A tryptophan on a helix of bacterial chorismate mutase is the most distinctive residue of this site, with charged and polar side chains around it. The binder is a 79-residue helical minibinder that meets the site with its second and third helices. Structures and binding outcomes alike are computed, and nothing here has been measured.

Target: MAATSIDPVIKHYREQISENDLKILEALNKRVKLVKSLKDYKEAQGLSFYDAAQEDWVVTYLCRANRGPLSNEGLREIYSSILQVVKREAVALGEQSEQ

Starting binder: SSPPRREAARLIEELRRELRENPGSPAVQAEAEWNIRGALLFIDMIDEAPPEEEPELLRKVRALAAIIERTIELARAQQ

Folding the sequences together gives this model.
Amino acid sequence: MAATSIDPVIKHYREQISENDLKILEALNKRVKLVKSLKDYKEAQGLSFYDAAQEDWVVTYLCRANRGPLSNEGLREIYSSILQVVKREAVALGEQSEQ
Amino acid sequence: SSPPRREAARLIEELRRELRENPGSPAVQAEAEWNIRGALLFIDMIDEAPPEEEPELLRKVRALAAIIERTIELARAQQ
């Protein structure tokens, strides 16, 4: 069975999806760096870094800006995970304390 | 709009006035303004939401108001 080339249409979309996945990865890492920088600055100013109410309205803001086709339900599910993981990673980069 | 929704909007406007009178450092002011924006978003949503969602939206407004109040207290301490 000779390997026929993958359907050009399928190959095209697979390559575009893969390239988009790398952009998503880059954006997530950038978010971790930005959140850590914000955390460090706010703590130096005597401000609390984290509050669940602040995270809640950020997700709500994104849902109101959402033009689809991703549903708001899907967006909430994804972004809740992003917020949880990025917060944990930003705290871990600080190593020692919450200030 | 409902009486609780009007009361919530009045509270946020009073907090905005207090912030103008007690601006604090640029960082403290930016923090308060950020949370005011969130509270106003939730208040606007009450007008579009089913009635059963209003109590939860009001709780979100009150949670942000508490943060804004603490931030204004910090601003006053910086005077």

Each mutant is built on and compared with the baseline, the best design so far. Mutations are always in the binder.

Under Glu31Ser+Phe42Ala+Lys60Met, predicted affinity falls sharply. In the baseline, Glu31 forms a salt bridge with target Lys42 and hydrogen bonds to Gln54, Phe42 rests on target Asp56, Trp57 and Thr60, and Lys60 pairs with target Asp56. The mutant has no reliable placement. Lost charges and lost aromatic bulk could both contribute.

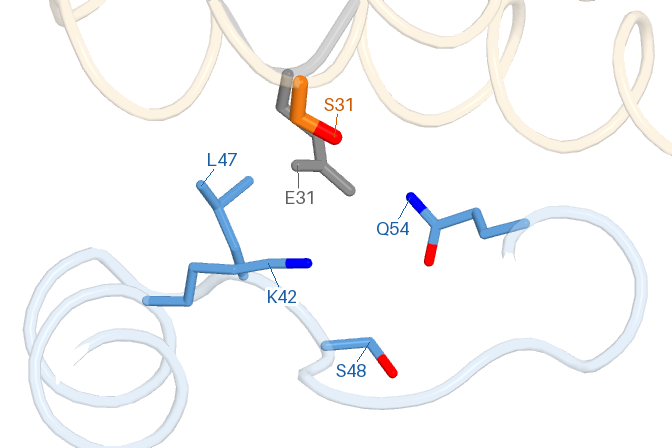
Glu31Ser on the baseline pose near target Lys42, Leu47 and Gln54, with the old side chain gray, the new one orange and target residues blue. These views use one predicted model apiece and draw its polar contacts as dashes; the text goes by what most predictions agree on, which may be fewer bonds.

Asn35His+Gly38Asp+Met45Lys makes for a far worse predicted binder. On helix 2, Asn35 normally hydrogen bonds to target Gln54, Gly38 grazes Trp57, and Met45 lies against Thr60 and Arg64. No dependable complex emerges. An acid beside the tryptophan and a lysine beside the arginine are both plausible liabilities.

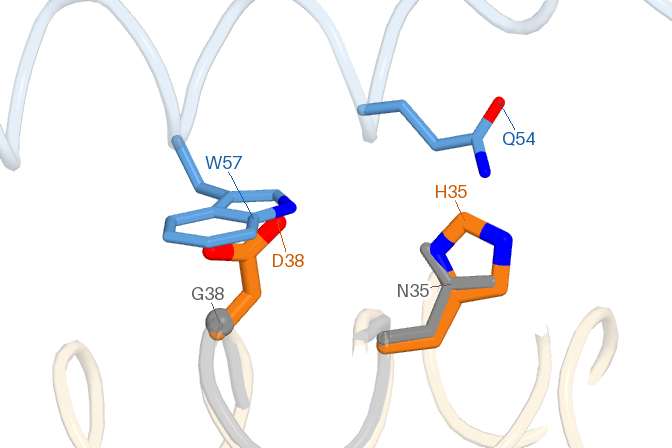
Asn35His and Gly38Asp on the baseline pose, beside target Gln54 and Trp57.

With Phe42Leu+Met45Val+Leu64Gln present, the binder's modelled hold stays about the same. Leu42 keeps target Trp57 and Thr60 but leaves Asp56, Val45 keeps Thr60 but leaves Arg64, and Gln64 only skims Ala53 and Trp57, where leucine packed. The Lys60 salt bridge also goes. New packing of binder Leu41 on Trp57 and Ile67 on Ala53 may compensate. The baseline stays.

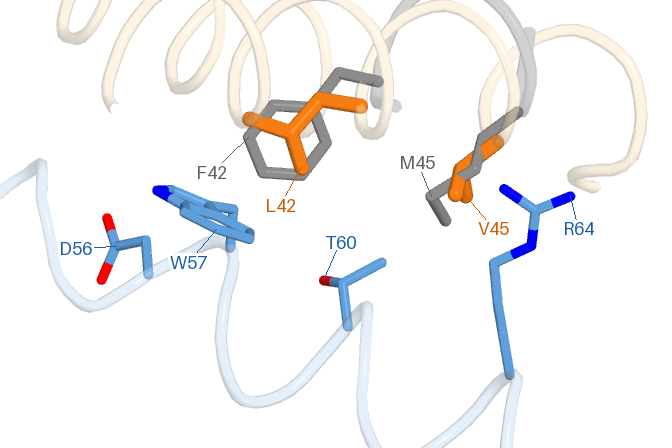
Phe42Leu and Met45Val with target Asp56, Trp57, Thr60 and Arg64.

Bearing Glu31Arg, the binder is expected to bind far less strongly. The glutamate on helix 2 engages target Lys42, Leu47 and Gln54, whereas the arginine mutant finds no convincing pose. The reversal probably turns attraction to Lys42 into repulsion, and as a lone mutation it marks position 31 as sensitive.

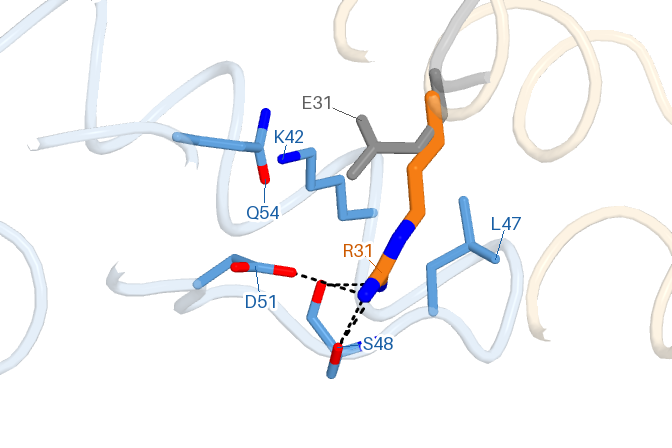
Glu31Arg with target Lys42, Leu47 and Gln54.

The affinity of Trp34Glu+Lys60Leu+Leu64Gln is estimated to be far below the baseline's. Binder Trp34 and Leu64 ordinarily cover target Trp57, while Lys60 pairs with Asp56, but the mutant cannot be placed with confidence. Gln64 and the loss of that salt bridge were tolerated earlier, so suspicion falls on Glu34, a charge in place of a ring, though it is not tested alone.

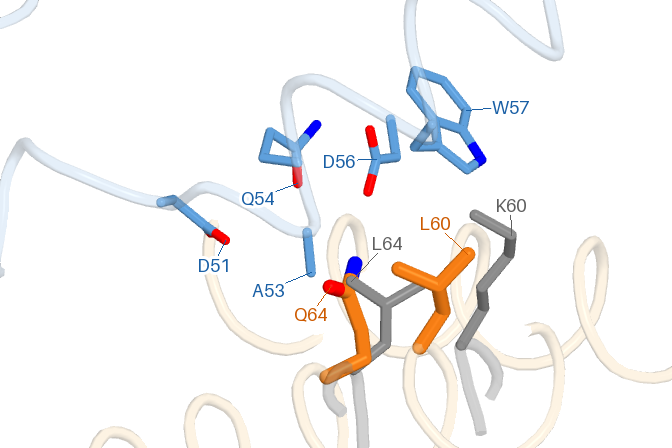
Leu64Gln and Lys60Leu near target Ala53, Asp56 and Trp57.

Under Leu64Trp, computed affinity moves downward. The larger side chain on helix 3 keeps leucine's contacts with target Ala53 and Trp57 and adds Gln54. Elsewhere, binder Leu41 trades Tyr61 for Trp57, and Asn35 stops packing on Gln54. The added bulk seems to disturb the seating of helix 2.

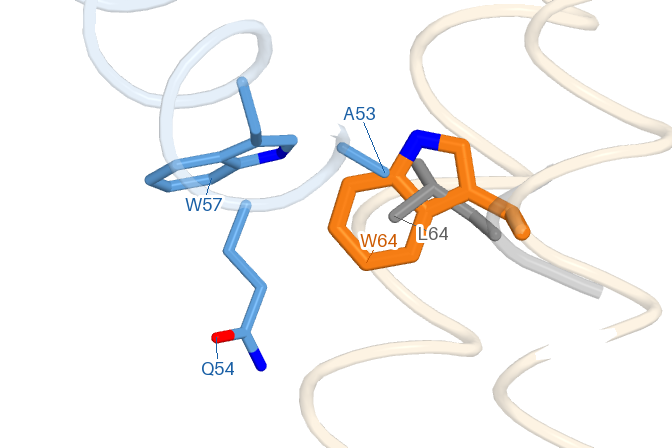
Leu64Trp with target Ala53, Gln54 and Trp57.

Against the target, Trp34Phe makes for a better predicted binder. Where the tryptophan on helix 2 packs only on target Trp57, phenylalanine also reaches Gln54 and Val58. The smaller, wholly nonpolar ring probably settles more closely against the target helix. This mutant becomes the baseline.

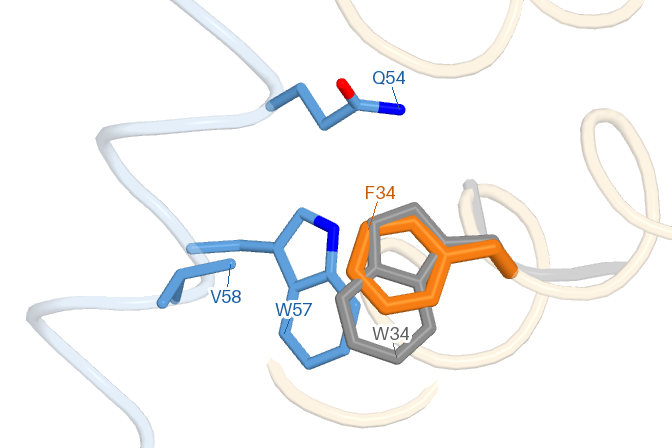
Trp34Phe with target Gln54, Trp57 and Val58.

With Arg76Lys present, the predicted hold is essentially unchanged. Neither side chain at this helix 3 position makes lasting contact with the target, and the charge is conserved. The mutation is not kept.

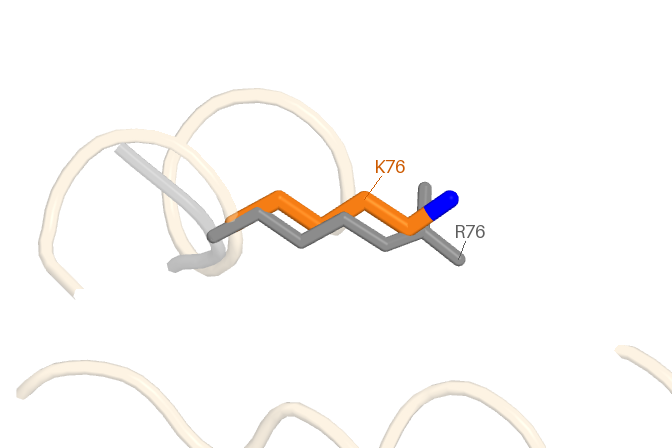
Arg76Lys, with no target residue close enough to draw.

Bearing Ala27Gly+Phe34Tyr+Ala63Lys, the binder is modelled to bind much more weakly. Gly27 only brushes target Tyr41 and Gln45, on which alanine packed, and Tyr34 keeps Gln54 and Trp57 but loses Val58. Lys63, like alanine, hardly reaches Ala53. Binder Ser25 gains a hydrogen bond to Gln45 and Val28 settles on Leu47, but Arg70 loses its salt bridge to target Asp51. Thinner packing and the lost ion pair may share the blame.

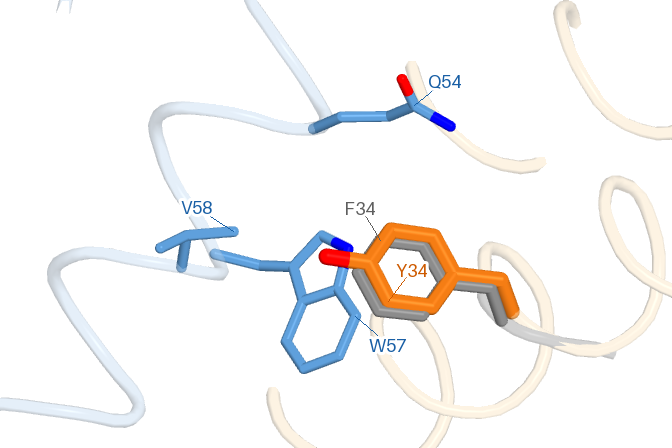
Phe34Tyr with target Gln54, Trp57 and Val58.

The Ala27Lys mutant's affinity is estimated to be far lower than the baseline's. Lysine still touches target Tyr41 but gives up Gln45, and binder Glu31 and Leu74 both come off target Leu47. A long, charged side chain apparently pries this end of the interface open.

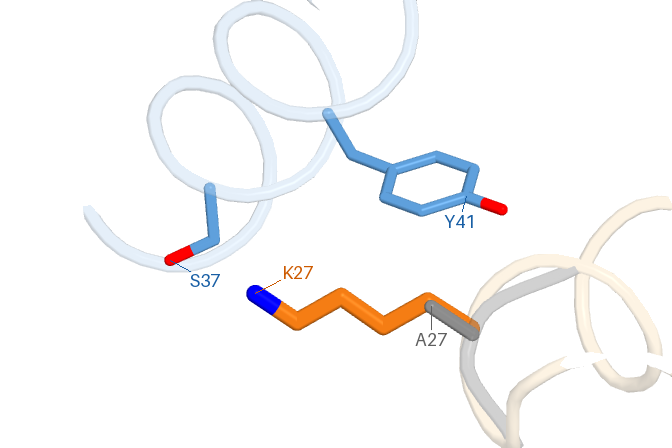
Ala27Lys near target Ser37 and Tyr41, with the old binder laid onto the new pose.

Under Val28Ala+Phe34Tyr+Phe42Tyr, predicted affinity drops. Position 28 is marginal to target Leu47 before and after. Tyr42 keeps its ring on target Trp57 and Thr60 and adds hydrogen bonds to Asp56 and the Trp57 backbone. Tyr34, however, retains only Trp57, losing Gln54 and Val58, so its hydroxyl may fit poorly there.

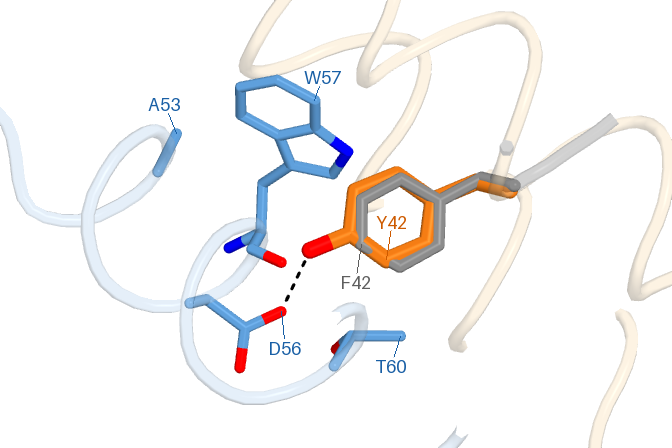
Phe42Tyr with target Asp56, Trp57 and Thr60.

Phe34His+Gly38Ile+Lys60Leu makes for a much worse binder in the prediction. His34 leaves target Trp57 and Val58 and just grazes Gln54. Ile38 packs on Trp57, which glycine scarcely met, and Leu60 touches Asp56 but cannot form lysine's salt bridge. Binder Ala27 also loses target Tyr41, and Leu41 loses Thr60 and Tyr61, suggesting that helix 2 has been displaced.

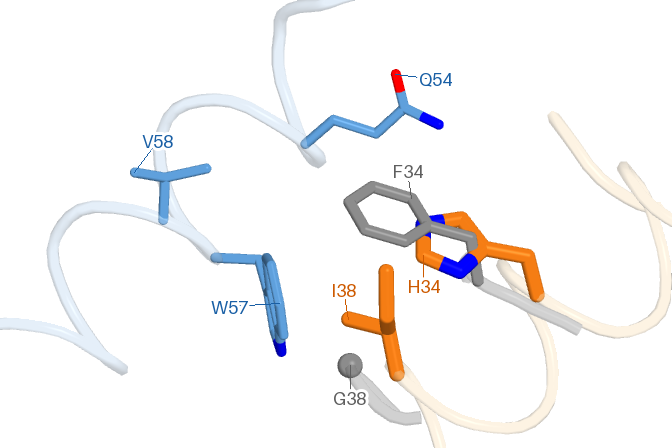
Phe34His and Gly38Ile with target Gln54, Trp57 and Val58.

With Pro4His+Asn35Thr+Phe42Tyr present, the binder's hold is predicted to tighten. Position 4, on helix 1, stays clear of the target. Thr35 preserves asparagine's hydrogen bond to target Gln54, and binder Ile67 now packs on Gln54 too. Tyr42 again adds hydrogen bonds to Asp56 and the Trp57 backbone while keeping phenylalanine's packing on Trp57 and Thr60. Those bonds are a plausible source of the gain, but Tyr42 is never isolated and also appears in a weaker mutant, alongside Tyr34. All three mutations enter the baseline.

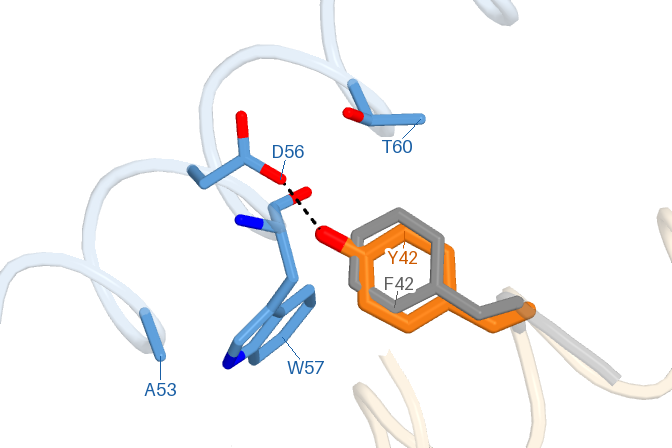
Phe42Tyr with target Ala53, Asp56, Trp57 and Thr60.

Bearing Phe34Gln+Arg37Glu+Ala63Gln, the binder is expected to bind far less strongly. In the baseline, Phe34 and Arg37 both lean on target Trp57, while Ala63 sits at the fringe near Ala53. The mutant yields no trustworthy pose. Replacing the ring and the arginine, both good partners for an indole, likely leaves Trp57 poorly covered.

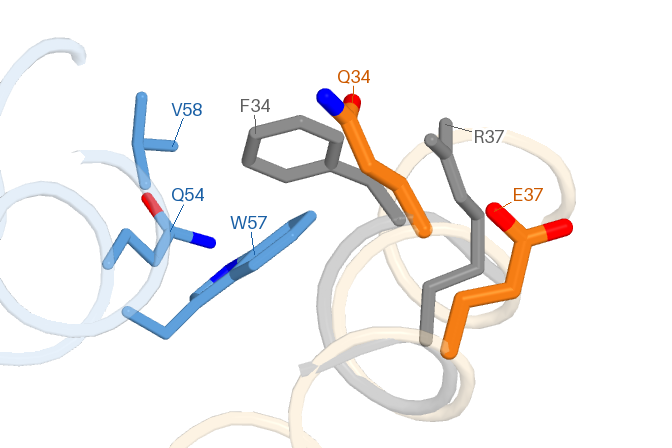
Phe34Gln and Arg37Glu on the baseline pose, near target Gln54, Trp57 and Val58.

The affinity of Glu31Met+Phe34Ile+Ile67Arg is estimated to be well below the baseline's, by a large margin. It removes the charge facing target Lys42 and the ring on Trp57, and puts a long cation where Ile67 packs on Asp51 and Gln54. Its placement is too uncertain to separate these effects.

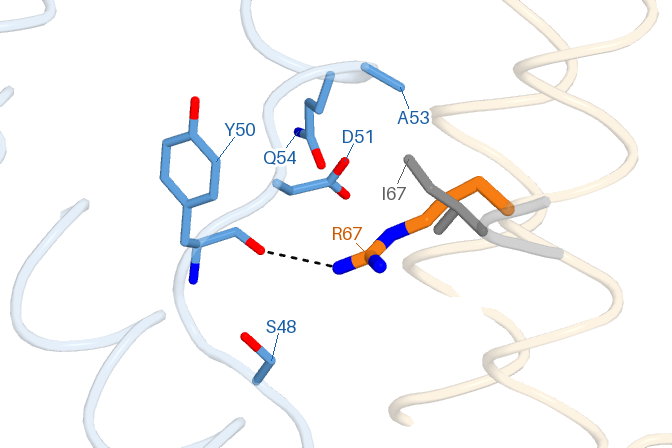
Ile67Arg with target Asp51, Ala53 and Gln54.

Under Arg16Gln, computed affinity barely moves. This helix 1 position has no persistent target contact with either side chain, and the baseline stays.

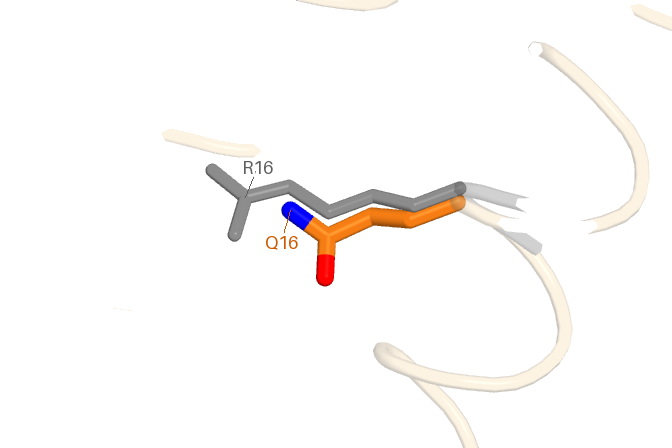
Arg16Gln, with no target residue near enough to draw.

The best design overall carries Pro4His+Trp34Phe+Asn35Thr+Phe42Tyr. It is predicted to bind far better than the starting binder, with a confidently modelled interface.

Final binder: SSPHRREAARLIEELRRELRENPGSPAVQAEAEFTIRGALLYIDMIDEAPPEEEPELLRKVRALAAIIERTIELARAQQ

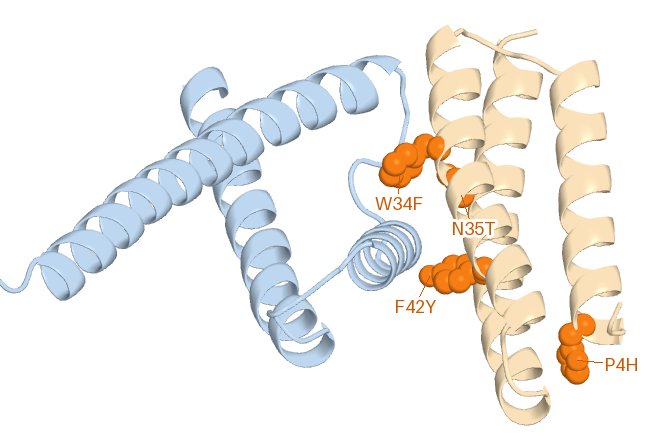
The final complex, with the target pale blue, the binder pale orange and side chains that differ from the start as orange spheres.

The predictions favor a binder that surrounds target Trp57 with well-fitted side chains. Phenylalanine at binder position 34 does better than tryptophan, and every mutant with a polar or aliphatic replacement there fares worse, though always with other mutations. Arg37 and Leu64 add cover, while Leu41 and Met45 pack along target Thr60 and Arg64. Tyrosine at 42 offers both packing and hydrogen bonds, and position 35 suits a small polar partner for target Gln54.

Around that core, the predictions favor complementary charges, with the clearest evidence for Glu31 opposite target Lys42. Glu48 pairs with target Arg64, Arg70 with Asp51, and Lys60 with Asp56, although that last bridge can be lost without evident cost. Alanine suits position 27, and Ile67 and Leu74 supply packing from helix 3. The changes to avoid are a positive charge at 31, lysine at 27, tryptophan at 64 and, probably, loss of the nonpolar ring at 34.